The target is an RNP-1 like RNA-binding protein from Pedobacter, or possibly one domain of it.

Target sequence: MSIKLFVAGLPHNMTEIELLELFSNHVLVHELNIVKEGTRSLCYGFVQVQNQAFAQRAIDALNGKLIDNRKLVVRLANEKNPARTY

Starting nanobody, numbered sequentially along the chain: QVQLVESGGGLVQAGGSLRLSCAASGYTSSIFAEGWYRQAPGKERELVAGIDLRTGNTYYADSVKGRFTISRDNAKNTVYLQMNSLKPEDTAVYYCAATIRTDRIKLYWGQGTQVTVSS

Computed backbone of the complex, before any changes:
């Protein structure tokens, strides 16, 4: 029923609520979390949306957006990144 | 705990109109977004319309654009779906859904209300 997006390039101090506000402007969010180690953000997370079409809307709107001088990464979970160094 | 209760479903002739309502209760934080989904017999549940409560931005499935309007009354904590120019193909169970933070951020569902459009 839902499609999972990988989201990275988050500011260290971005909260789950702030991330939710970014996505909710474009798509209805089914689930969202930021991965943490204790209280420290690992600066990536996951967002679930209804289907591929809404996943693509979120990617089109948000991938590459500059937030605090870092580019936001938004892509399908499990998608290979051919340009990655990591 | 979190409850979403739909109302306003029923039987209507093609070309007619209905307004669905969804009242939300039992949550301790803000609702961030609301939407209406529908499920016709033998089909998957699909998003029909959504609204971002912070900005008021709305989004619609292509099949309902120009015919359906989502809106919200913040004072009543109620979201509406105005359905105009109804077609038999709009026959489905309509579900309200809301993105709410509880112990985590997730989508909560209503129990659904039947809409039947006769020709």
């Amino acid at each position: 029923m839902s499609i999972k997006l990988f989201v990275a390039g988050l500011p260290h101090n971005m909260t789950e609520i702030e991330l939710l506000e970014l996505f909710s402007n474009h798509v209805l969010v089914h689930e969202l979390n930021i991965v943490k180690e204790g209280t420290r953000s690992l600066c990536y997370g996951f967002v679930q949306v209804q289907n591929q079409a809404f996943a693509q809307r979120a990617i089109d709107a948000l991938n590459g957006k500059l937030i605090d001088n870092r580019k936001l990464v938004v892509r399908l979970a499990n998608e290979k990144n051919p340009a990655r160094t990591y | 705990q979190v409850q979403l209760v739909e109302s306003g479903g029923g039987l209507v002739q093609a070309g007619g109109s209905l307004r669905l309502s969804c009242a939300a209760s039992g949550y301790t934080s803000s609702i961030f977004a609301e939407g209406w989904y529908r499920q016709a017999p033998g089909k998957e549940r699909e998003l029909v319309a959504g609204i971002d409560l912070r900005t008021g931005n709305t989004y619609y499935a292509d099949s309902v654009k120009g015919r359906f309007t989502i809106s919200r009354d913040n004072a009543k904590n109620t979201v509406y779906l105005q359905m105009n120019s109804l077609k038999p193909e709009d026959t489905a169970v309509y579900y309200c859904a809301a993105t709410i933070r509880t112990d985590r951020i997730k989508l909560y569902w209503g129990q659904g209300t039947q809409v039947t459009v006769s020709s």

All structures and binding outcomes here are computed predictions, and none comes from an experiment.

## Trial 1

The nanobody takes four swaps: threonine 55 to isoleucine, tyrosine 59 to tryptophan, lysine 106 to aspartate and leucine 107 to valine. Predicted affinity decreases sharply, and the variant cannot be placed reliably on the target. In the starting design, Tyr59 in CDR2 lies against target His26, Val27 and Leu28 and hydrogen-bonds to the backbone of the last two, while Thr55 bonds to target Asn25. Both swaps remove a hydroxyl, which may explain the loss. The starting design remains the incumbent, the best so far.

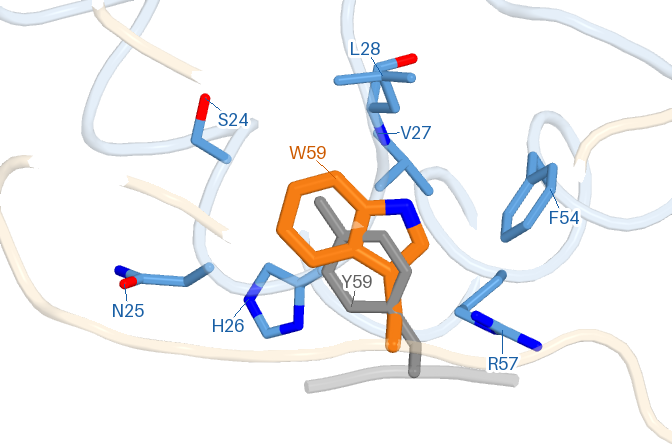
Tyrosine 59 to tryptophan near target His26, Val27 and Leu28, with the old side chain gray, the new one orange and target residues blue. Each close-up shows one of several predicted models, with close polar atoms joined by dashes; the text follows the consensus of the predictions, so the two can differ.

## Trial 2

Phenylalanine 32 goes to tyrosine, alanine 33 to valine, aspartate 52 to asparagine and lysine 106 to arginine. The result is a poorer predicted binder. Tyr32 in CDR1 still covers Ile17 and Leu20 on the target's helix, and Val33 gains contact with target Ser24 and Leu28. However, the hydrogen bond from position 52 shifts from the backbone of target Asn25 to that of Ser24, and binder Arg54 loses its bond to target Glu21. The disturbed CDR2 may outweigh the added packing.

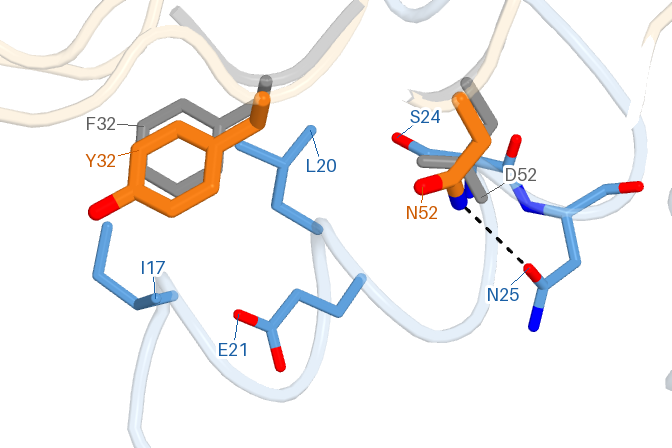
Phenylalanine 32 to tyrosine and aspartate 52 to asparagine, beside target Ile17, Leu20, Ser24 and Asn25.

## Trial 3

Swapping glutamate 34 to glutamine, aspartate 52 to threonine, threonine 55 to tyrosine and tyrosine 59 to asparagine is predicted to weaken binding. Positions 52 and 55 both lose their hydrogen bonds to target Asn25, and the short Asn59 no longer reaches target His26, Val27 or Leu28. Binder Arg104 also loses its salt bridge to target Glu31. The few contacts gained elsewhere apparently cannot compensate.

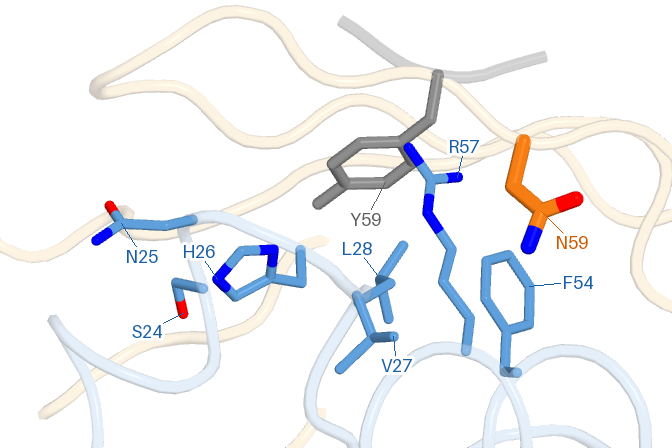
Tyrosine 59 to asparagine, with target His26, Val27, Leu28 and Arg57.

## Trial 4

With leucine 53 to valine and isoleucine 105 to valine, predicted affinity increases. Position 53 makes no lasting target contact in either form. Ile105 in CDR3 touches target Glu16, Leu20 and Leu32, with a backbone hydrogen bond to Leu32, whereas Val105 lacks that bond and sits against Leu20, Glu31 and Leu32. Binder Arg101 gains a salt bridge to target Glu16, and Phe32 reaches target Glu21, although Arg54 loses its hydrogen bond there. The smaller side chain may let CDR3 settle differently, but neither swap is tested alone. Both enter the incumbent.

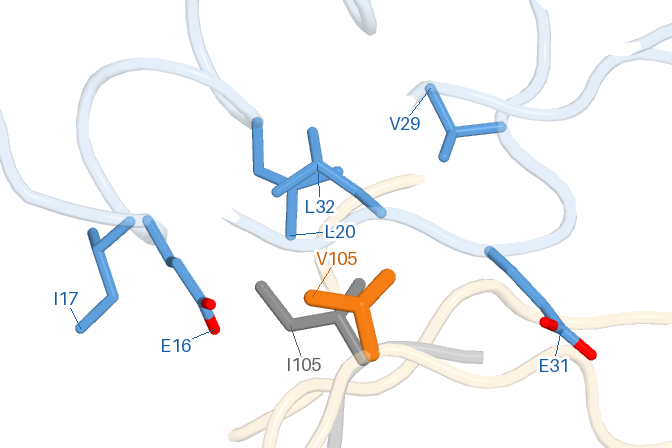
Isoleucine 105 to valine among target Glu16, Leu20, Glu31 and Leu32.

## Trial 5

Arginine 54 to glutamine and asparagine 57 to aspartate give a much poorer predicted binder. Arg54 rests against target Glu21, which Gln54 only grazes, and Asp57 loses the hydrogen bond that Asn57 makes to the backbone of target Asn25. Together the swaps make CDR2 more negative near an acidic target residue, a plausible cause.

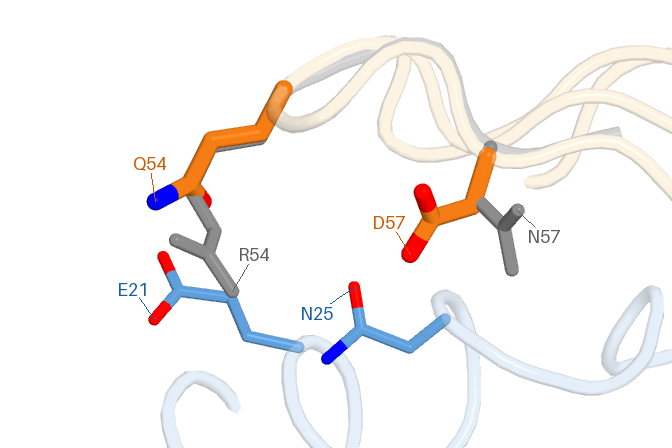
Arginine 54 to glutamine and asparagine 57 to aspartate, facing target Glu21 and Asn25.

## Trial 6

This trial pairs threonine 55 to arginine with tyrosine 59 to leucine. Predicted affinity decreases steeply. Arg55 keeps a bond to target Asn25 and adds one to the backbone of Glu21, with which binder Arg54 now forms a salt bridge. But Leu59 has no hydroxyl to bond with the target backbone and falls short of target Leu28, while binder Asp52 comes away from target Ser24 and Asn25. The new polar contacts seem worth less than those lost.

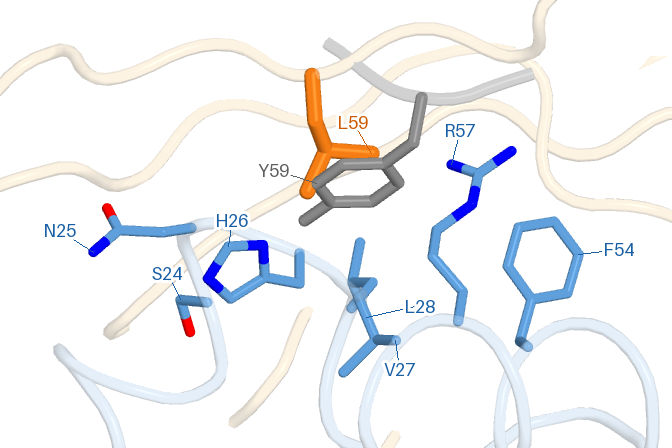
Tyrosine 59 to leucine next to target Ser24, His26, Val27 and Leu28.

## Trial 7

The swaps arginine 54 to lysine and arginine 101 to threonine are predicted to weaken binding greatly. Lys54 keeps the positive charge but hardly meets target Glu21, and Thr101 gives up the salt bridge to target Glu16. Contact with both acidic residues thus fades at once, and the two effects cannot be separated.

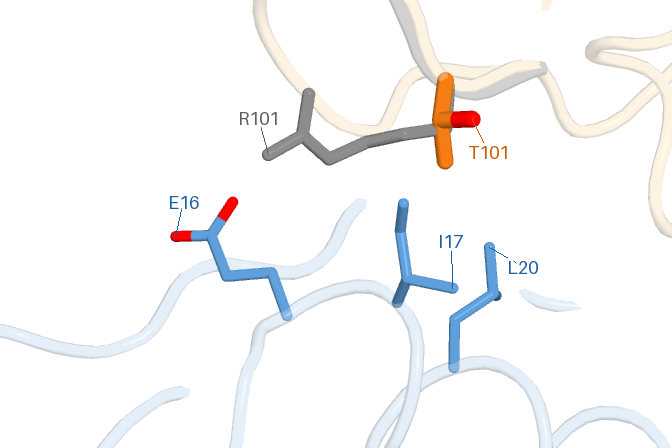
Arginine 101 to threonine near target Glu16, Ile17 and Leu20.

## Trial 8

Tyrosine 59 goes to tryptophan and leucine 107 to histidine. The variant is a far poorer predicted binder, with no dependable placement on the target. In the incumbent, Leu107 rests on His30 of the target's strand and pairs with it backbone to backbone. A polar ring may fit badly there, and tryptophan cannot reproduce the hydroxyl bonds of Tyr59.

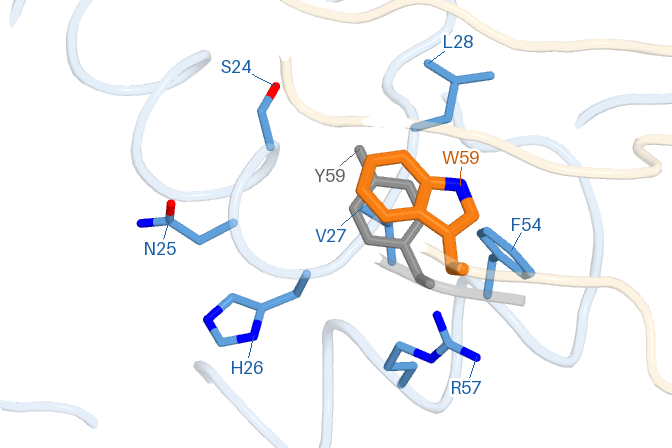
Tyrosine 59 to tryptophan alongside the target stretch from Ser24 to Leu28.

## Trial 9

After aspartate 52 to tyrosine and lysine 106 to asparagine, predicted affinity decreases markedly, and no trustworthy complex emerges. Lys106 only brushes target His30, whereas Asp52 sits directly against target Ser24 and Asn25. Crowding by the large ring at 52 is therefore the likelier cause.

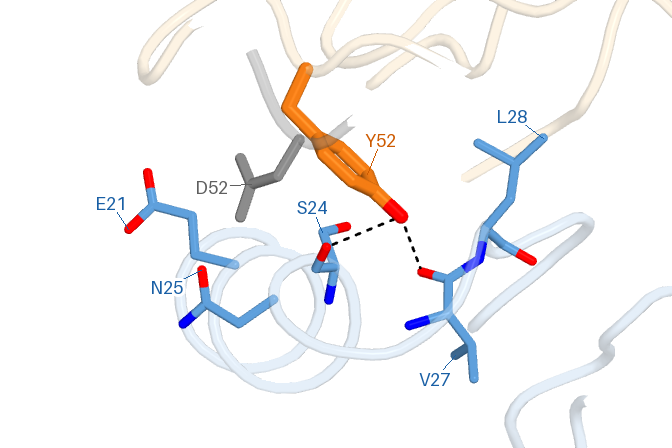
Aspartate 52 to tyrosine, with target Glu21, Ser24 and Asn25.

## Trial 10

Phenylalanine 32 to asparagine, glutamate 34 to arginine, glycine 35 to alanine and leucine 107 to tryptophan are together predicted to weaken binding severely. The binding geometry becomes uncertain. Asparagine removes the ring that covers target Ile17 and Leu20, and the other swaps add bulk near target Leu28 and His30. Either lost hydrophobic contact or crowding could be responsible.

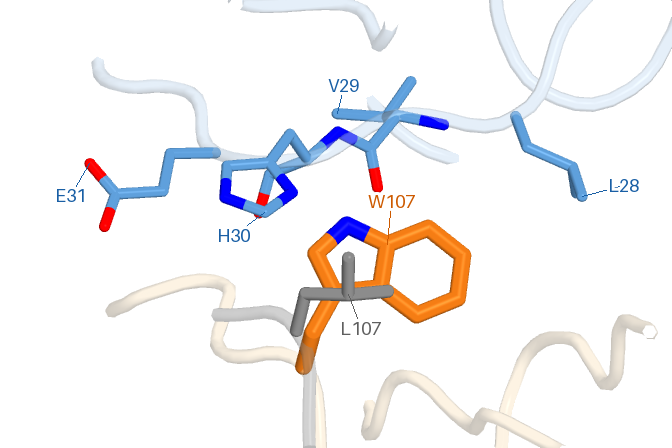
Leucine 107 to tryptophan beside target Leu28, Val29 and His30.

## Trial 11

Glycine 50 to proline and tyrosine 59 to serine make a much poorer predicted binder whose position on the target is unresolved. Serine keeps a hydroxyl but is probably too short to reach the target backbone as Tyr59 does. Proline may also distort the binder's backbone where Gly50 skims target Leu28.

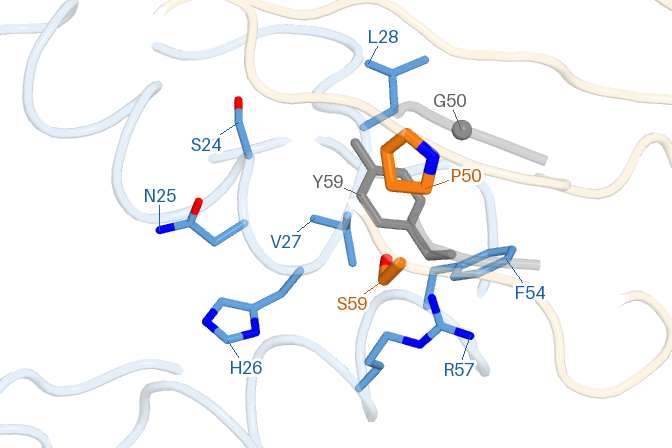
Glycine 50 to proline and tyrosine 59 to serine, near target His26, Val27 and Leu28.

## Trial 12

The swaps are glycine 35 to aspartate and arginine 54 to lysine. Predicted affinity decreases heavily, and no reliable binding mode is found. Gly35 lies close to target Leu28, so aspartate could put a charge against a hydrophobic side chain. Lys54 appears in a second losing variant, again not alone.

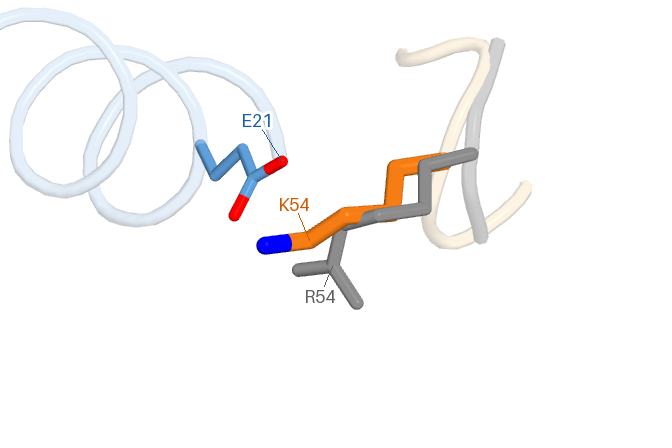
Arginine 54 to lysine near target Glu21, with the variant overlaid on the incumbent's pose.

## Trial 13

Here glycine 50 goes to tyrosine, asparagine 57 to glutamine, valine 105 to methionine and leucine 107 to asparagine. The set is predicted to weaken binding substantially and yields no credible complex. Tyr50 adds a ring near target Leu28, Met105 lengthens the side chain facing target Leu20 and Leu32, and Asn107 replaces a hydrophobic partner of target His30. With no new contacts to inspect, the cause stays open.

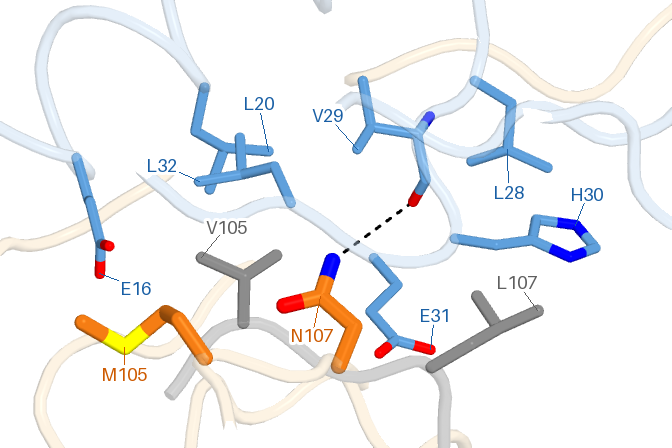
Valine 105 to methionine and leucine 107 to asparagine, along target Leu20, His30, Glu31 and Leu32.

## Trial 14

Combining phenylalanine 32 to alanine, aspartate 52 to histidine, threonine 55 to histidine and asparagine 57 to tyrosine gives a far poorer predicted binder. Of the target residues Ile17, Leu20 and Glu21 that Phe32 covers, Ala32 retains only Leu20. His52 gains a hydrogen bond to target Glu21, but positions 52, 55 and 57 all lose theirs to Asn25, and binder Arg54 and Arg101 part from their glutamates. The hold on the target's helix appears to loosen throughout.

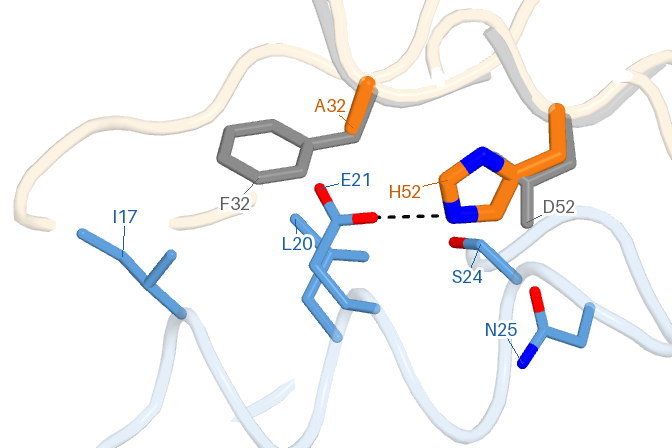
Phenylalanine 32 to alanine and aspartate 52 to histidine, facing target Ile17, Leu20, Glu21 and Asn25.

## Trial 15

Alanine 33 to glycine and asparagine 57 to alanine are predicted to strengthen binding. Gly33 has only marginal target contact, as Ala33 does, and Ala57 gives up a hydrogen bond to the backbone of target Asn25. Binder Tyr59 meanwhile trades its bond to the backbone of target Ser24 for one to Leu28. Trimming the side chains may let Tyr59 seat better, though the contacts do not clearly explain the gain. The incumbent takes both swaps.

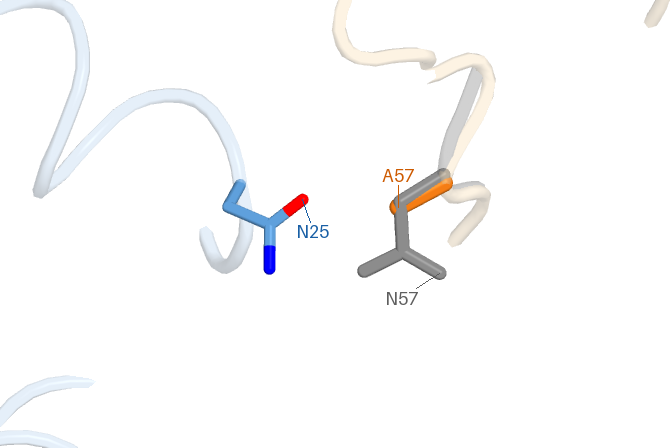
Asparagine 57 to alanine beside target Asn25.

## Trial 16

Threonine 55 goes to asparagine, alanine 97 to leucine, valine 105 to leucine and lysine 106 to phenylalanine. Predicted affinity decreases sharply, leaving no well-defined complex. Ala97 is near target Leu28 and Val105 fits against target Leu20 and Leu32, so leucines may overfill these spaces. The hydrogen bond from Thr55 to target Asn25 is also at risk.

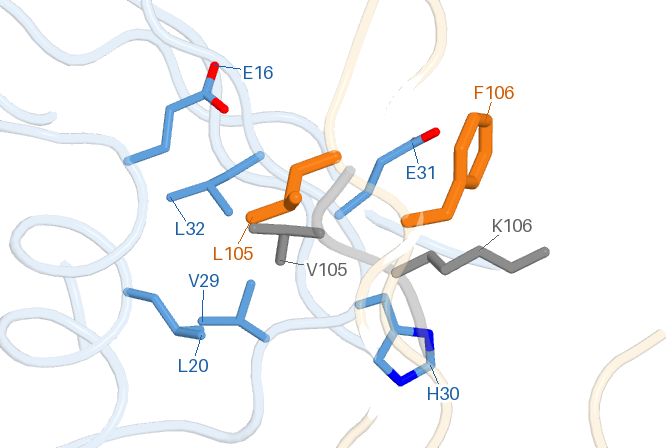
Valine 105 to leucine and lysine 106 to phenylalanine, near target Leu20, His30 and Leu32.

## Trial 17

With phenylalanine 32 to tryptophan, glycine 33 to leucine, arginine 54 to asparagine and tyrosine 59 to tryptophan, the nanobody is a much poorer predicted binder. Its placement is again unreliable. Three swaps add bulk where the incumbent lies close to the target, and the fourth shortens the partner of target Glu21. Trp59 has now appeared in three losing variants, which is suggestive without isolating it.

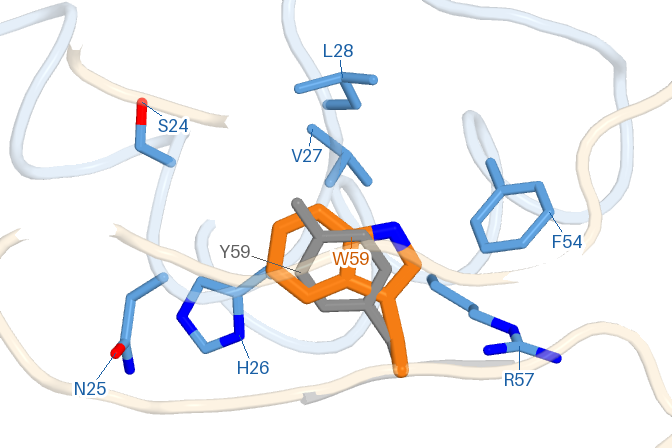
Tyrosine 59 to tryptophan near target His26, Val27 and Leu28, with the variant overlaid on the incumbent's pose.

## Trial 18

With phenylalanine 32 to tyrosine, glutamate 34 to aspartate, aspartate 52 to serine and arginine 101 to alanine, predicted affinity increases. Tyr32 keeps the ring's contacts with target Ile17, Leu20 and Glu21, and Asp34 stays marginal. Ser52 still touches target Ser24 and bonds to Asn25 itself instead of its backbone, while binder Ala57 and Tyr59 close in on Asn25. Ala101 largely gives up target Ile17, but the earlier salt bridge from this position is already absent in the incumbent. A small, neutral residue at 52 may let CDR2 fit more snugly, though no swap can be credited alone. All four are carried forward.

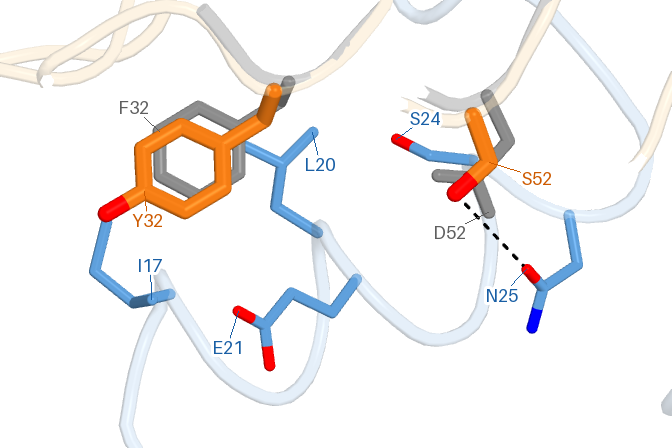
Phenylalanine 32 to tyrosine and aspartate 52 to serine, against target Ile17, Leu20, Glu21, Ser24 and Asn25.

## Trial 19

Glycine 35 to proline, serine 52 to phenylalanine, threonine 55 to isoleucine and leucine 107 to tryptophan are predicted to weaken binding drastically. No convincing complex forms in the prediction. The swaps remove both hydroxyls that bond to target Asn25, and introduce a rigid proline and a large ring near target Leu28. Any of these could spoil the fit.

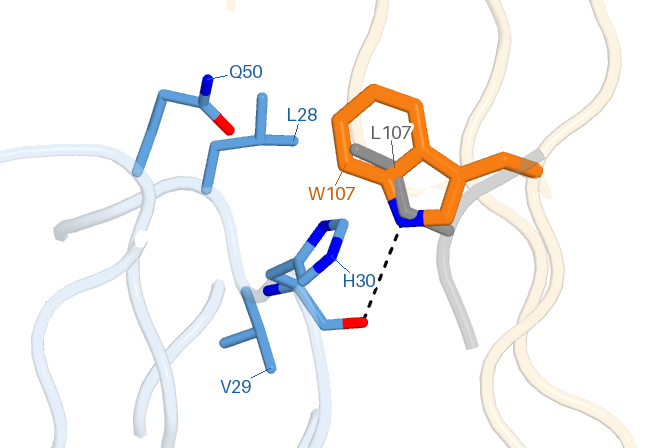
Leucine 107 to tryptophan, with target Leu28, His30 and Gln50.

## What the predictions favor

The best design is the incumbent from trial 18, which carries the swaps of trials 4, 15 and 18. It is a far better predicted binder than the start, and its interface is modelled with confidence.

Final sequence: QVQLVESGGGLVQAGGSLRLSCAASGYTSSIYGDGWYRQAPGKERELVAGISVRTGATYYADSVKGRFTISRDNAKNTVYLQMNSLKPEDTAVYYCAATIATDRVKLYWGQGTQVTVSS

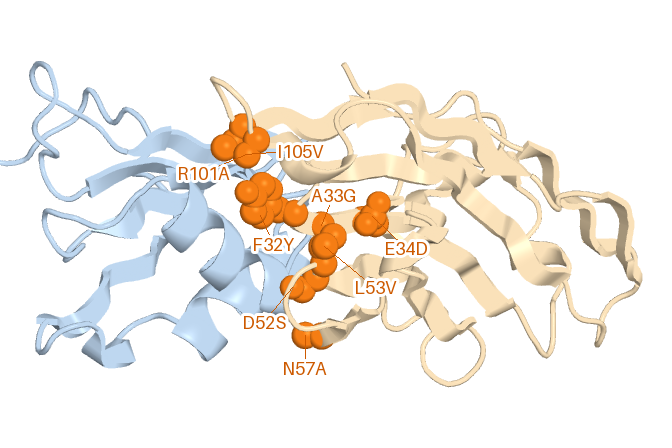
The final complex, with the target pale blue, the binder pale orange and side chains that differ from the start as orange spheres.

Along the target's helix, the predictions favor phenylalanine or tyrosine at binder position 32, covering Ile17 and Leu20, and arginine at 54, which ends in a salt bridge with Glu21. Around target Asn25 they favor small side chains: Ser52 and Thr55 for hydrogen bonds, and Ala57 for close packing.

At the target's loop, binder Tyr59 supplies both a ring and hydrogen bonds to the backbone of Val27 and Leu28. Along the target's strand and neighboring Leu20, the favored binder residues are compact: Thr99 bonds to the backbone of Val29, Val105 meets Leu20 and Leu32, and Leu107 pairs with His30. The framework contributes too, though it is never varied: Tyr37, Arg45 and Leu47 gather around target Gln50, and Tyr60 and Asp62 engage target Arg57.

The predictions disfavor rings at binder position 52, added bulk or proline at Gly35 and Gly50 near target Leu28, and replacement of Arg54, Thr55, Tyr59 or Leu107. Every trial combines swaps, so these position-level lessons are inferences. Overall, the favored designs keep these anchors and make the side chains around them smaller.